# Fitting a minibinder to a probable phage-related protein

The target was a protein from Gammaproteobacteria, annotated as probably phage-related, and the sequence used here may be just one domain of it. Its binding site lay along two helices and their neighbouring loops, where hydrophobic side chains mixed with polar and charged ones.

Target sequence: MPCSEGLIDLYANVTTCAKRCNGVQNDPINGIMGRSFYCLDERSGIDMLLVSKNPGISDPRENALYAPLGGRDRVHAHEDFVRTRFVGTNQIITSRYHANIINWVSVILNVPAEHDAVFSRVAMTALVKCHSANLKTDSLPDTTKNTCAGTFLYREIEMLKPKFLLALGGEAFDYLVRPNVRARHNLPVGKLYHPSWSNMRGGVAHYMAEELPKLREQFQRALAT

The starting design was a minibinder of 63 residues: NQLEELFEQLDKALDELEERRRAGKKLNMDFVRMFIQARFHFYGPSEEDREKYMKRFDEINAI

The two are predicted to dock like this:
Amino acid sequence: MPCSEGLIDLYANVTTCAKRCNGVQNDPINGIMGRSFYCLDERSGIDMLLVSKNPGISDPRENALYAPLGGRDRVHAHEDFVRTRFVGTNQIITSRYHANIINWVSVILNVPAEHDAVFSRVAMTALVKCHSANLKTDSLPDTTKNTCAGTFLYREIEMLKPKFLLALGGEAFDYLVRPNVRARHNLPVGKLYHPSWSNMRGGVAHYMAEELPKLREQFQRALAT
Amino acid sequence: NQLEELFEQLDKALDELEERRRAGKKLNMDFVRMFIQARFHFYGPSEEDREKYMKRFDEINAI
């Protein structure tokens, strides 16, 4: 088993979490559950933890898959779903978001742009494990960030022992660099522009030529420490 | 189709890259090359398509 029983149990608790947090939707009985964790192989040592803000709204087919399952079975079903988003199948096309994660992170790591090459050294999670309750793109309440990070994120960091946090977007970054939050994880934090946004017209060449080199340098300094 | 999305993204990125290069902007062209190669590895376009885009990249790099 590539991940520890303790990590699987932590993520089972994410999938069954019944906390009523402001600004997010959580209905685990109906499969609307905490999500966005992904750890392919904890045993190879995790150098980098990707931290998004929160998951997107779940697909009804995904919810129906999870609803009848117990917590540990939900972890495995969720991992399979996330894997198909990164590698695709005949019936599921890799999203732009997931493709850009592989493409950008592989360059930062200096490994082939392959799912297994990246995720042998990288794990993924969200600051807040539940999707937004509102249809608008709004900032999540600080109390929700504090509760979800306090319940799960710091324990994920303790178990995975990454050397570097890479925030996916500004909201996750701004939270992770707060003095009181930094004191809890004590790790360097980089910022990746949101993978969907930076792939829009005019942003890609600047990002490739200027931002990604800075991130690789930050990451390599973290590995040397 | 993912290859069509790749080609649209590369066309747009190379158009922007050319515009910046002609404007005299300082660009890390080695890193741009690495990123294009990562996209080729991930999406798997034909060798002919890879050569087409790398020829254009090299022309821009020569500006």

Effects on binding were judged by computer, so every structure and outcome here is a prediction rather than a measurement.

The binder met the site with two helices and the loop between them. Helix 1 ran from target T94 and R96 toward V204, A205 and H206, and the loop rested on target A209. Helix 2 reached both target helices, the one carrying N100 and V107 and the one carrying M208 and L212. Each round made one substitution in the best design so far, and only predicted improvements were carried forward.

## The connecting loop and helix 1

Round 1 tried N28S in the binder's loop, where the asparagine lay against target A209. For this variant, predicted affinity declined, and the starting design stayed. No reliable bound structure emerged, so there were no new contacts to explain the drop. Asparagine and serine favor somewhat different backbone shapes, and the swap may have unsettled the loop in this design.

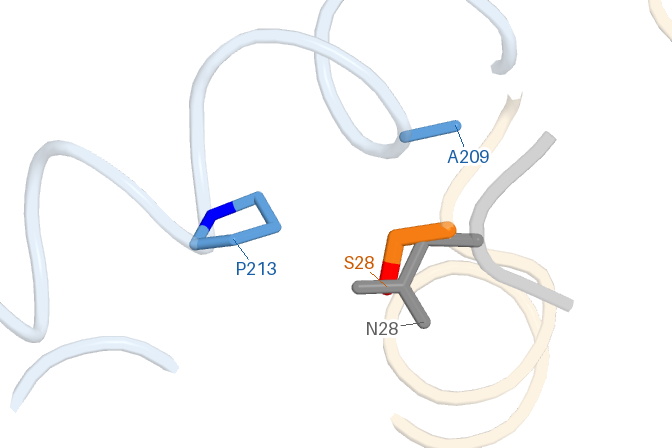
N28S beside target A209 and P213, with the old side chain in gray, the new one in orange and the target's residues in blue. In every panel, a dashed line is a polar contact in that particular model; only those that persist from model to model count as bonds in the text.

Round 2 made Q9F on helix 1, replacing a glutamine that only grazed target R96. With Q9F in place, the binder was predicted to outbind the starting design, and it became the best design so far.

The new ring settled against target V204, probably burying hydrophobic surface that the polar glutamine had left unused. Contacts also appeared farther away. Binder E16 met target G203, binder R20 formed a salt bridge with target E210, and the backbone of binder N28 made a hydrogen bond to that of target A209. Together these suggested that the binder had seated itself a little differently.

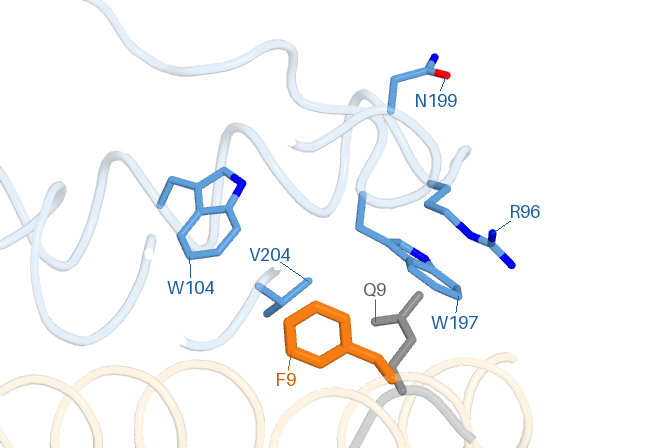
Q9F with target R96, W104, W197, N199 and V204.

Round 3 repeated N28S, now alongside F9. Here the asparagine had its backbone hydrogen bond to target A209 and also leaned on P213. Against the best design so far, N28S was predicted to leave binding about the same, and it was not kept.

Serine preserved the hydrogen bond, which needs no particular side chain, although binder H41 lost touch with target P112 and binder F42 with target A113. Perhaps the better seating with F9 made the loop more forgiving. The same substitution can fare differently as the design around it changes.

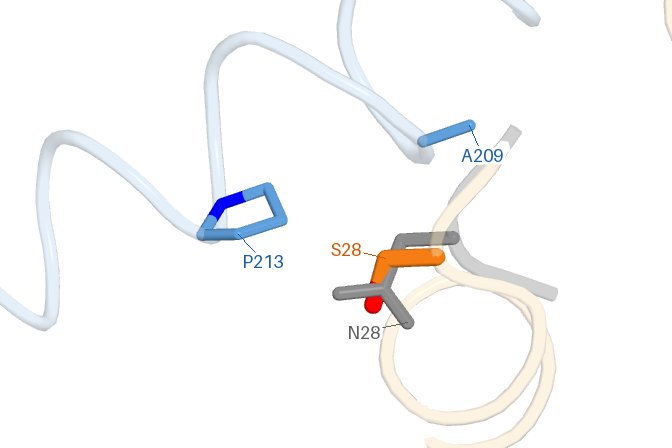
N28S in the design carrying F9, with target A209 and P213.

## The two ends of helix 2

Round 4 introduced H41N. The binder's histidine lay along a target loop made of P112, A113 and E114, and hydrogen-bonded to E114. For the H41N variant, computed affinity fell sharply, so H41 remained. The complex could not be modelled with confidence. Asparagine can form hydrogen bonds too, but it is smaller and probably could neither cover the loop nor reach E114 as the ring did.

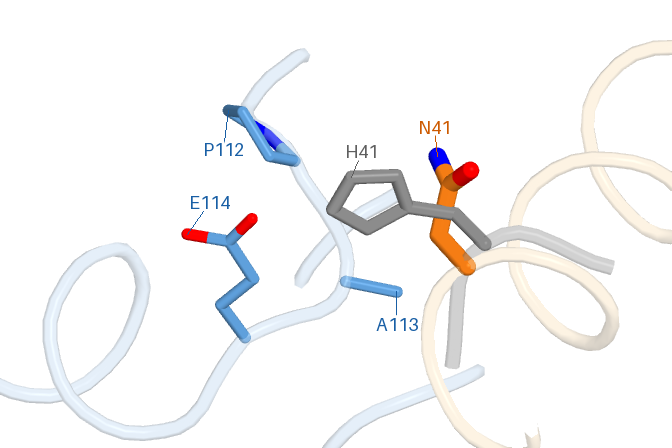
H41N next to target P112, A113 and E114.

Round 5 changed the next binder residue with F42A. This phenylalanine nestled among target A99, I102, N103 and A113. With alanine there, the binder was expected to fall far short of the best design so far, and the substitution was dropped. Its position on the target became uncertain. Cutting the ring back to a methyl group likely emptied a largely hydrophobic niche between the target's helix and loop.

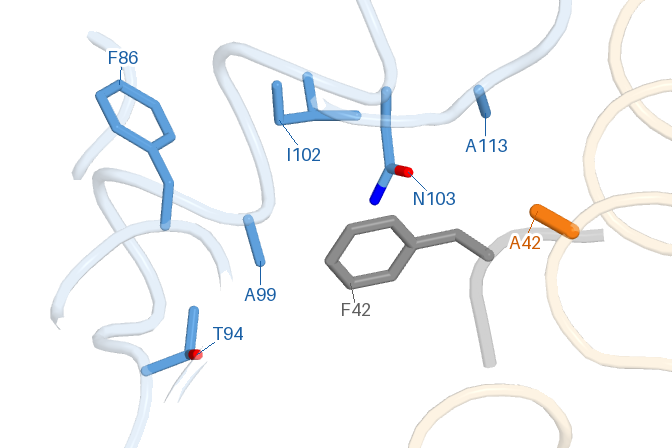
F42A among target F86, T94, A99, I102, N103 and A113.

Round 6 tested F31Q at the other end of helix 2, where the phenylalanine bridged both target helices by touching V107, L212, P213 and R216. Against the best design so far, F31Q was predicted to make a much poorer binder, and F31 stayed. There was no dependable structure to inspect, but a flexible, polar amide was plausibly a poor replacement for a flat ring against valine, leucine and proline.

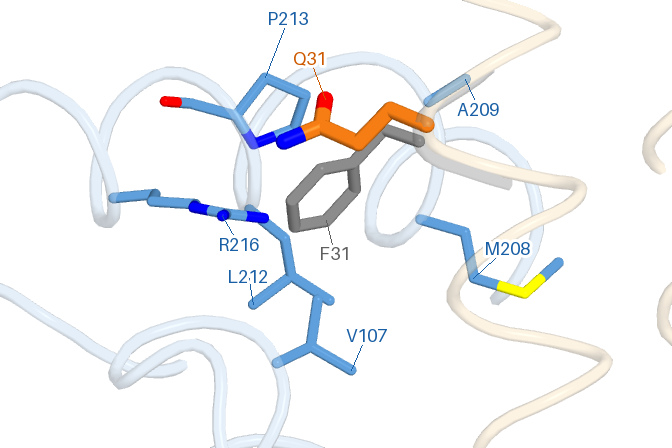
F31Q laid onto the earlier design's pose, with target V107, M208, A209, L212, P213 and R216.

Round 7 tried H41L, again replacing the histidine that covered target P112, A113 and E114 and hydrogen-bonded to the glutamate. For this variant, modelled affinity declined, and the histidine was retained.

Leucine still lay against the same loop residues, but it could not make the hydrogen bond. The backbone bond between binder N28 and target A209 also disappeared. Taken with the larger drop for asparagine, this suggested that position 41 benefited from both bulk and a well-placed polar group, and that leucine supplied only the bulk.

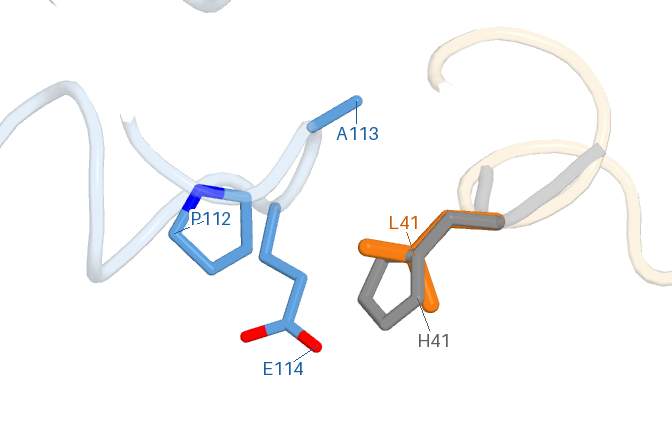
H41L next to target P112, A113 and E114.

## Along the target helix from V204 to R216

Round 8 made A13F on binder helix 1, where the alanine had only glancing contact with target V204, A205 and M208. With A13F in place, the binder was predicted to underperform the best design so far, so A13 stayed.

The phenylalanine did press against all of those residues. However, binder V32 lost its contact with target M208, and binder F42 lost target A113. The ring may have acted as a wedge, gaining local contact at the expense of the fit of helix 2.

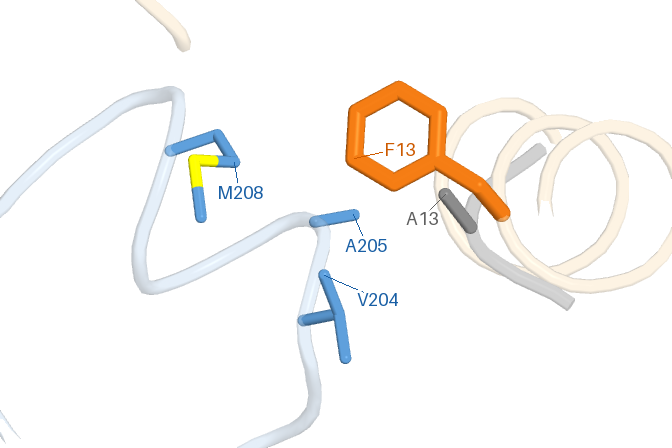
A13F facing target V204, A205 and M208.

Round 9 brought L27G to the binder's loop, where the leucine rested on target A209. Against the best design so far, L27G was predicted to yield a better binder, and it was carried forward with Q9F.

Glycine merely brushed target A209 and E210, so the contacts did not explain the gain. One possibility is that glycine, which can adopt backbone angles unfavorable for other residues, let the loop turn with less strain.

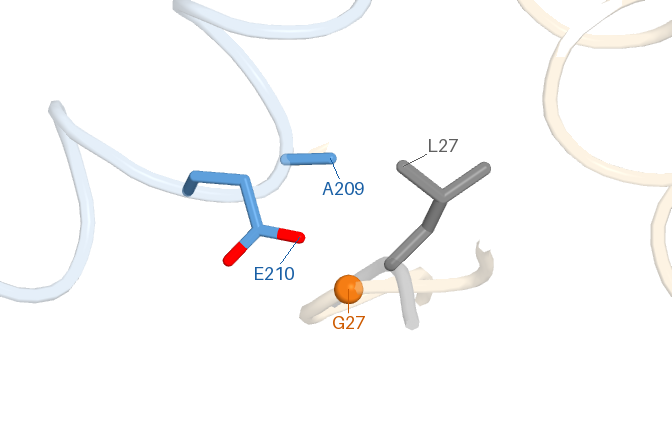
L27G near target A209 and E210.

Round 10 tried F31W, exchanging one aromatic side chain for another at the binder position that touched target V107, L212, P213 and R216. For the F31W variant, predicted affinity dropped steeply, and the substitution was discarded. No convincing bound arrangement was found. Tryptophan's double ring was probably too large for the space. Since glutamine had also fared badly, this spot seemed to select for both hydrophobic character and size.

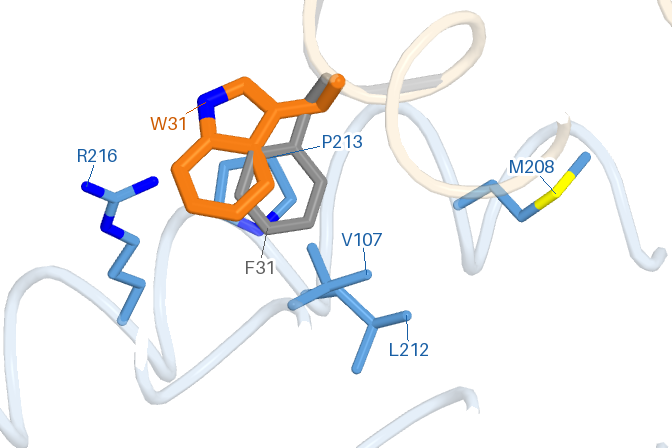
F31W among target V107, M208, L212, P213 and R216.

Round 11 put L17Y on helix 1, where the leucine sat against target A205. With L17Y in place, the binder appeared to roughly match the best design so far in computed affinity, and L17 was left as it was. Tyrosine made only faint contact with A205. Loosening that contact at little apparent cost suggested that it contributed only modestly.

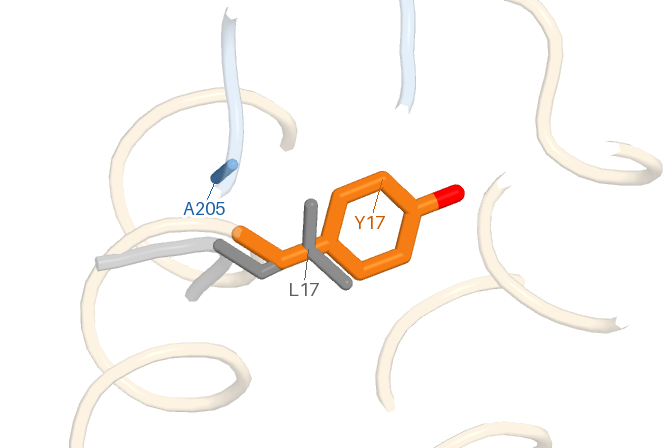
L17Y beside target A205.

## The middle of the interface

Round 12 tested R39I on helix 2. The binder's arginine hydrogen-bonded to target N100 and lay against N103. Relative to the best design so far, R39I was predicted to leave a far weaker binder, so R39 stayed. The variant could not be placed reliably on the target. Isoleucine is short, branched and nonpolar, and it probably left these asparagines without the long hydrogen-bonding partner that suited them.

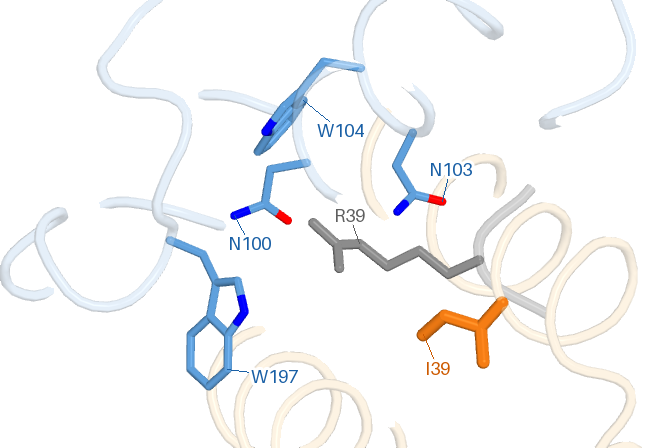
R39I laid onto the earlier design's pose, with target N100, N103, W104 and W197.

Round 13 made F35T in the middle of helix 2, where the phenylalanine contacted target N103, W104, V107 and M208. For the F35T variant, predicted affinity improved greatly, and the substitution joined Q9F and L27G in the best design so far.

Threonine kept the contacts with V107 and M208 and gave up those with N103 and W104. Meanwhile, binder F9 came to rest against target W104. A plausible reading is that the large ring at position 35 had crowded the centre, and that a smaller side chain let F9 settle in. Threonine has a methyl group, so it could still offer some nonpolar surface to the valine and methionine.

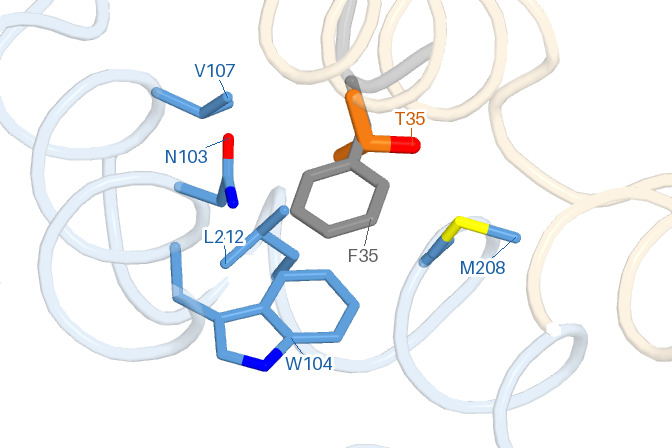
F35T with target N103, W104, V107, M208 and L212.

Round 14 introduced A38K one turn along helix 2, where the alanine lightly touched target N103, S106, V107 and A113. With A38K in place, the binder was expected to bind far less well than the best design so far, and A38 was kept. Modelling gave no trustworthy complex. The alanine's light contacts may have marked an enclosed space, with no room for a long side chain and no partner for its charge.

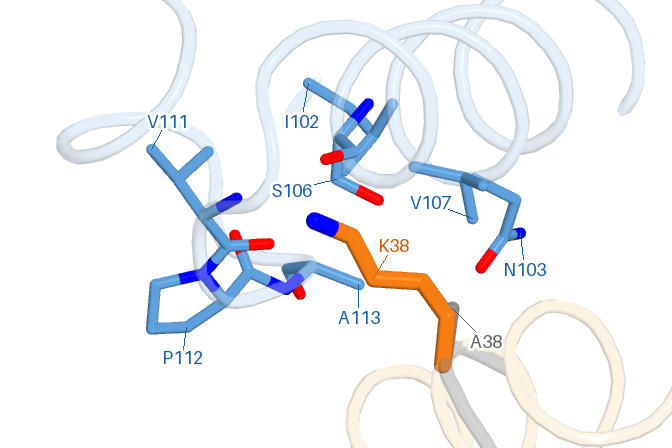
A38K laid onto the earlier design's pose, with target I102, N103, S106, V107, V111, P112 and A113.

Round 15 tried A13K on helix 1, at the alanine that skimmed target V204, A205 and M208. Against the best design so far, A13K was predicted to produce a much poorer binder, and it was set aside. How this variant would sit on the target was unclear. Lysine probably brought the crowding suspected for phenylalanine here, plus the cost of placing a charge against nonpolar residues.

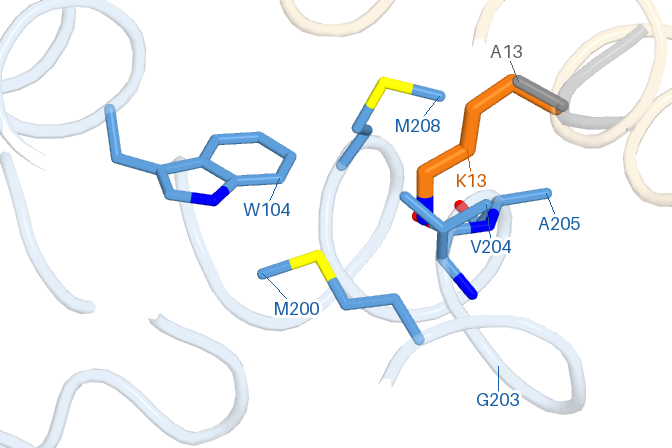
A13K laid onto the earlier design's pose, with target W104, M200, G203, V204, A205 and M208.

## The whole interface

The best design overall carried Q9F, L27G and F35T. It was predicted to bind far better than the starting design, and its interface was modelled with confidence.

Final sequence: NQLEELFEFLDKALDELEERRRAGKKGNMDFVRMTIQARFHFYGPSEEDREKYMKRFDEINAI

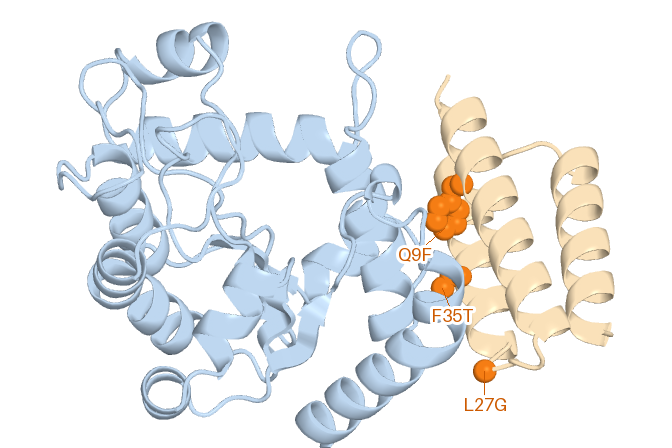
The final complex, with the target in pale blue, the binder in pale orange and the side chains that differ from the start as orange spheres.

## What this target wants from a binder

The predictions favored an interface carried by four residues on binder helix 2. Phenylalanine suited position 31, against target V107, L212 and P213, and position 42, against target A99, I102 and A113. The more polar patches favored side chains that could both pack and hydrogen-bond: arginine at 39 for target N100, and histidine at 41 for target E114.

In the centre, they favored phenylalanine at binder position 9, against target W104 and V204, together with a compact threonine at 35, which was only tested with F9 and G27 present. Glycine was preferred to leucine at loop position 27. Salt bridges from binder E5 to target R96 and from binder R20 to target E210 flanked the final interface, though neither was tested by substitution. Position 17 tolerated tyrosine, while position 28 tolerated serine only once F9 was in place.

The predictions argued against shrinking F42, making F31 polar or larger, and disturbing the hydrogen bonds of R39 or H41. They also disfavored a bulky ring at binder position 13 and lysine at 13 or 38, where a small alanine appeared to suit the available space.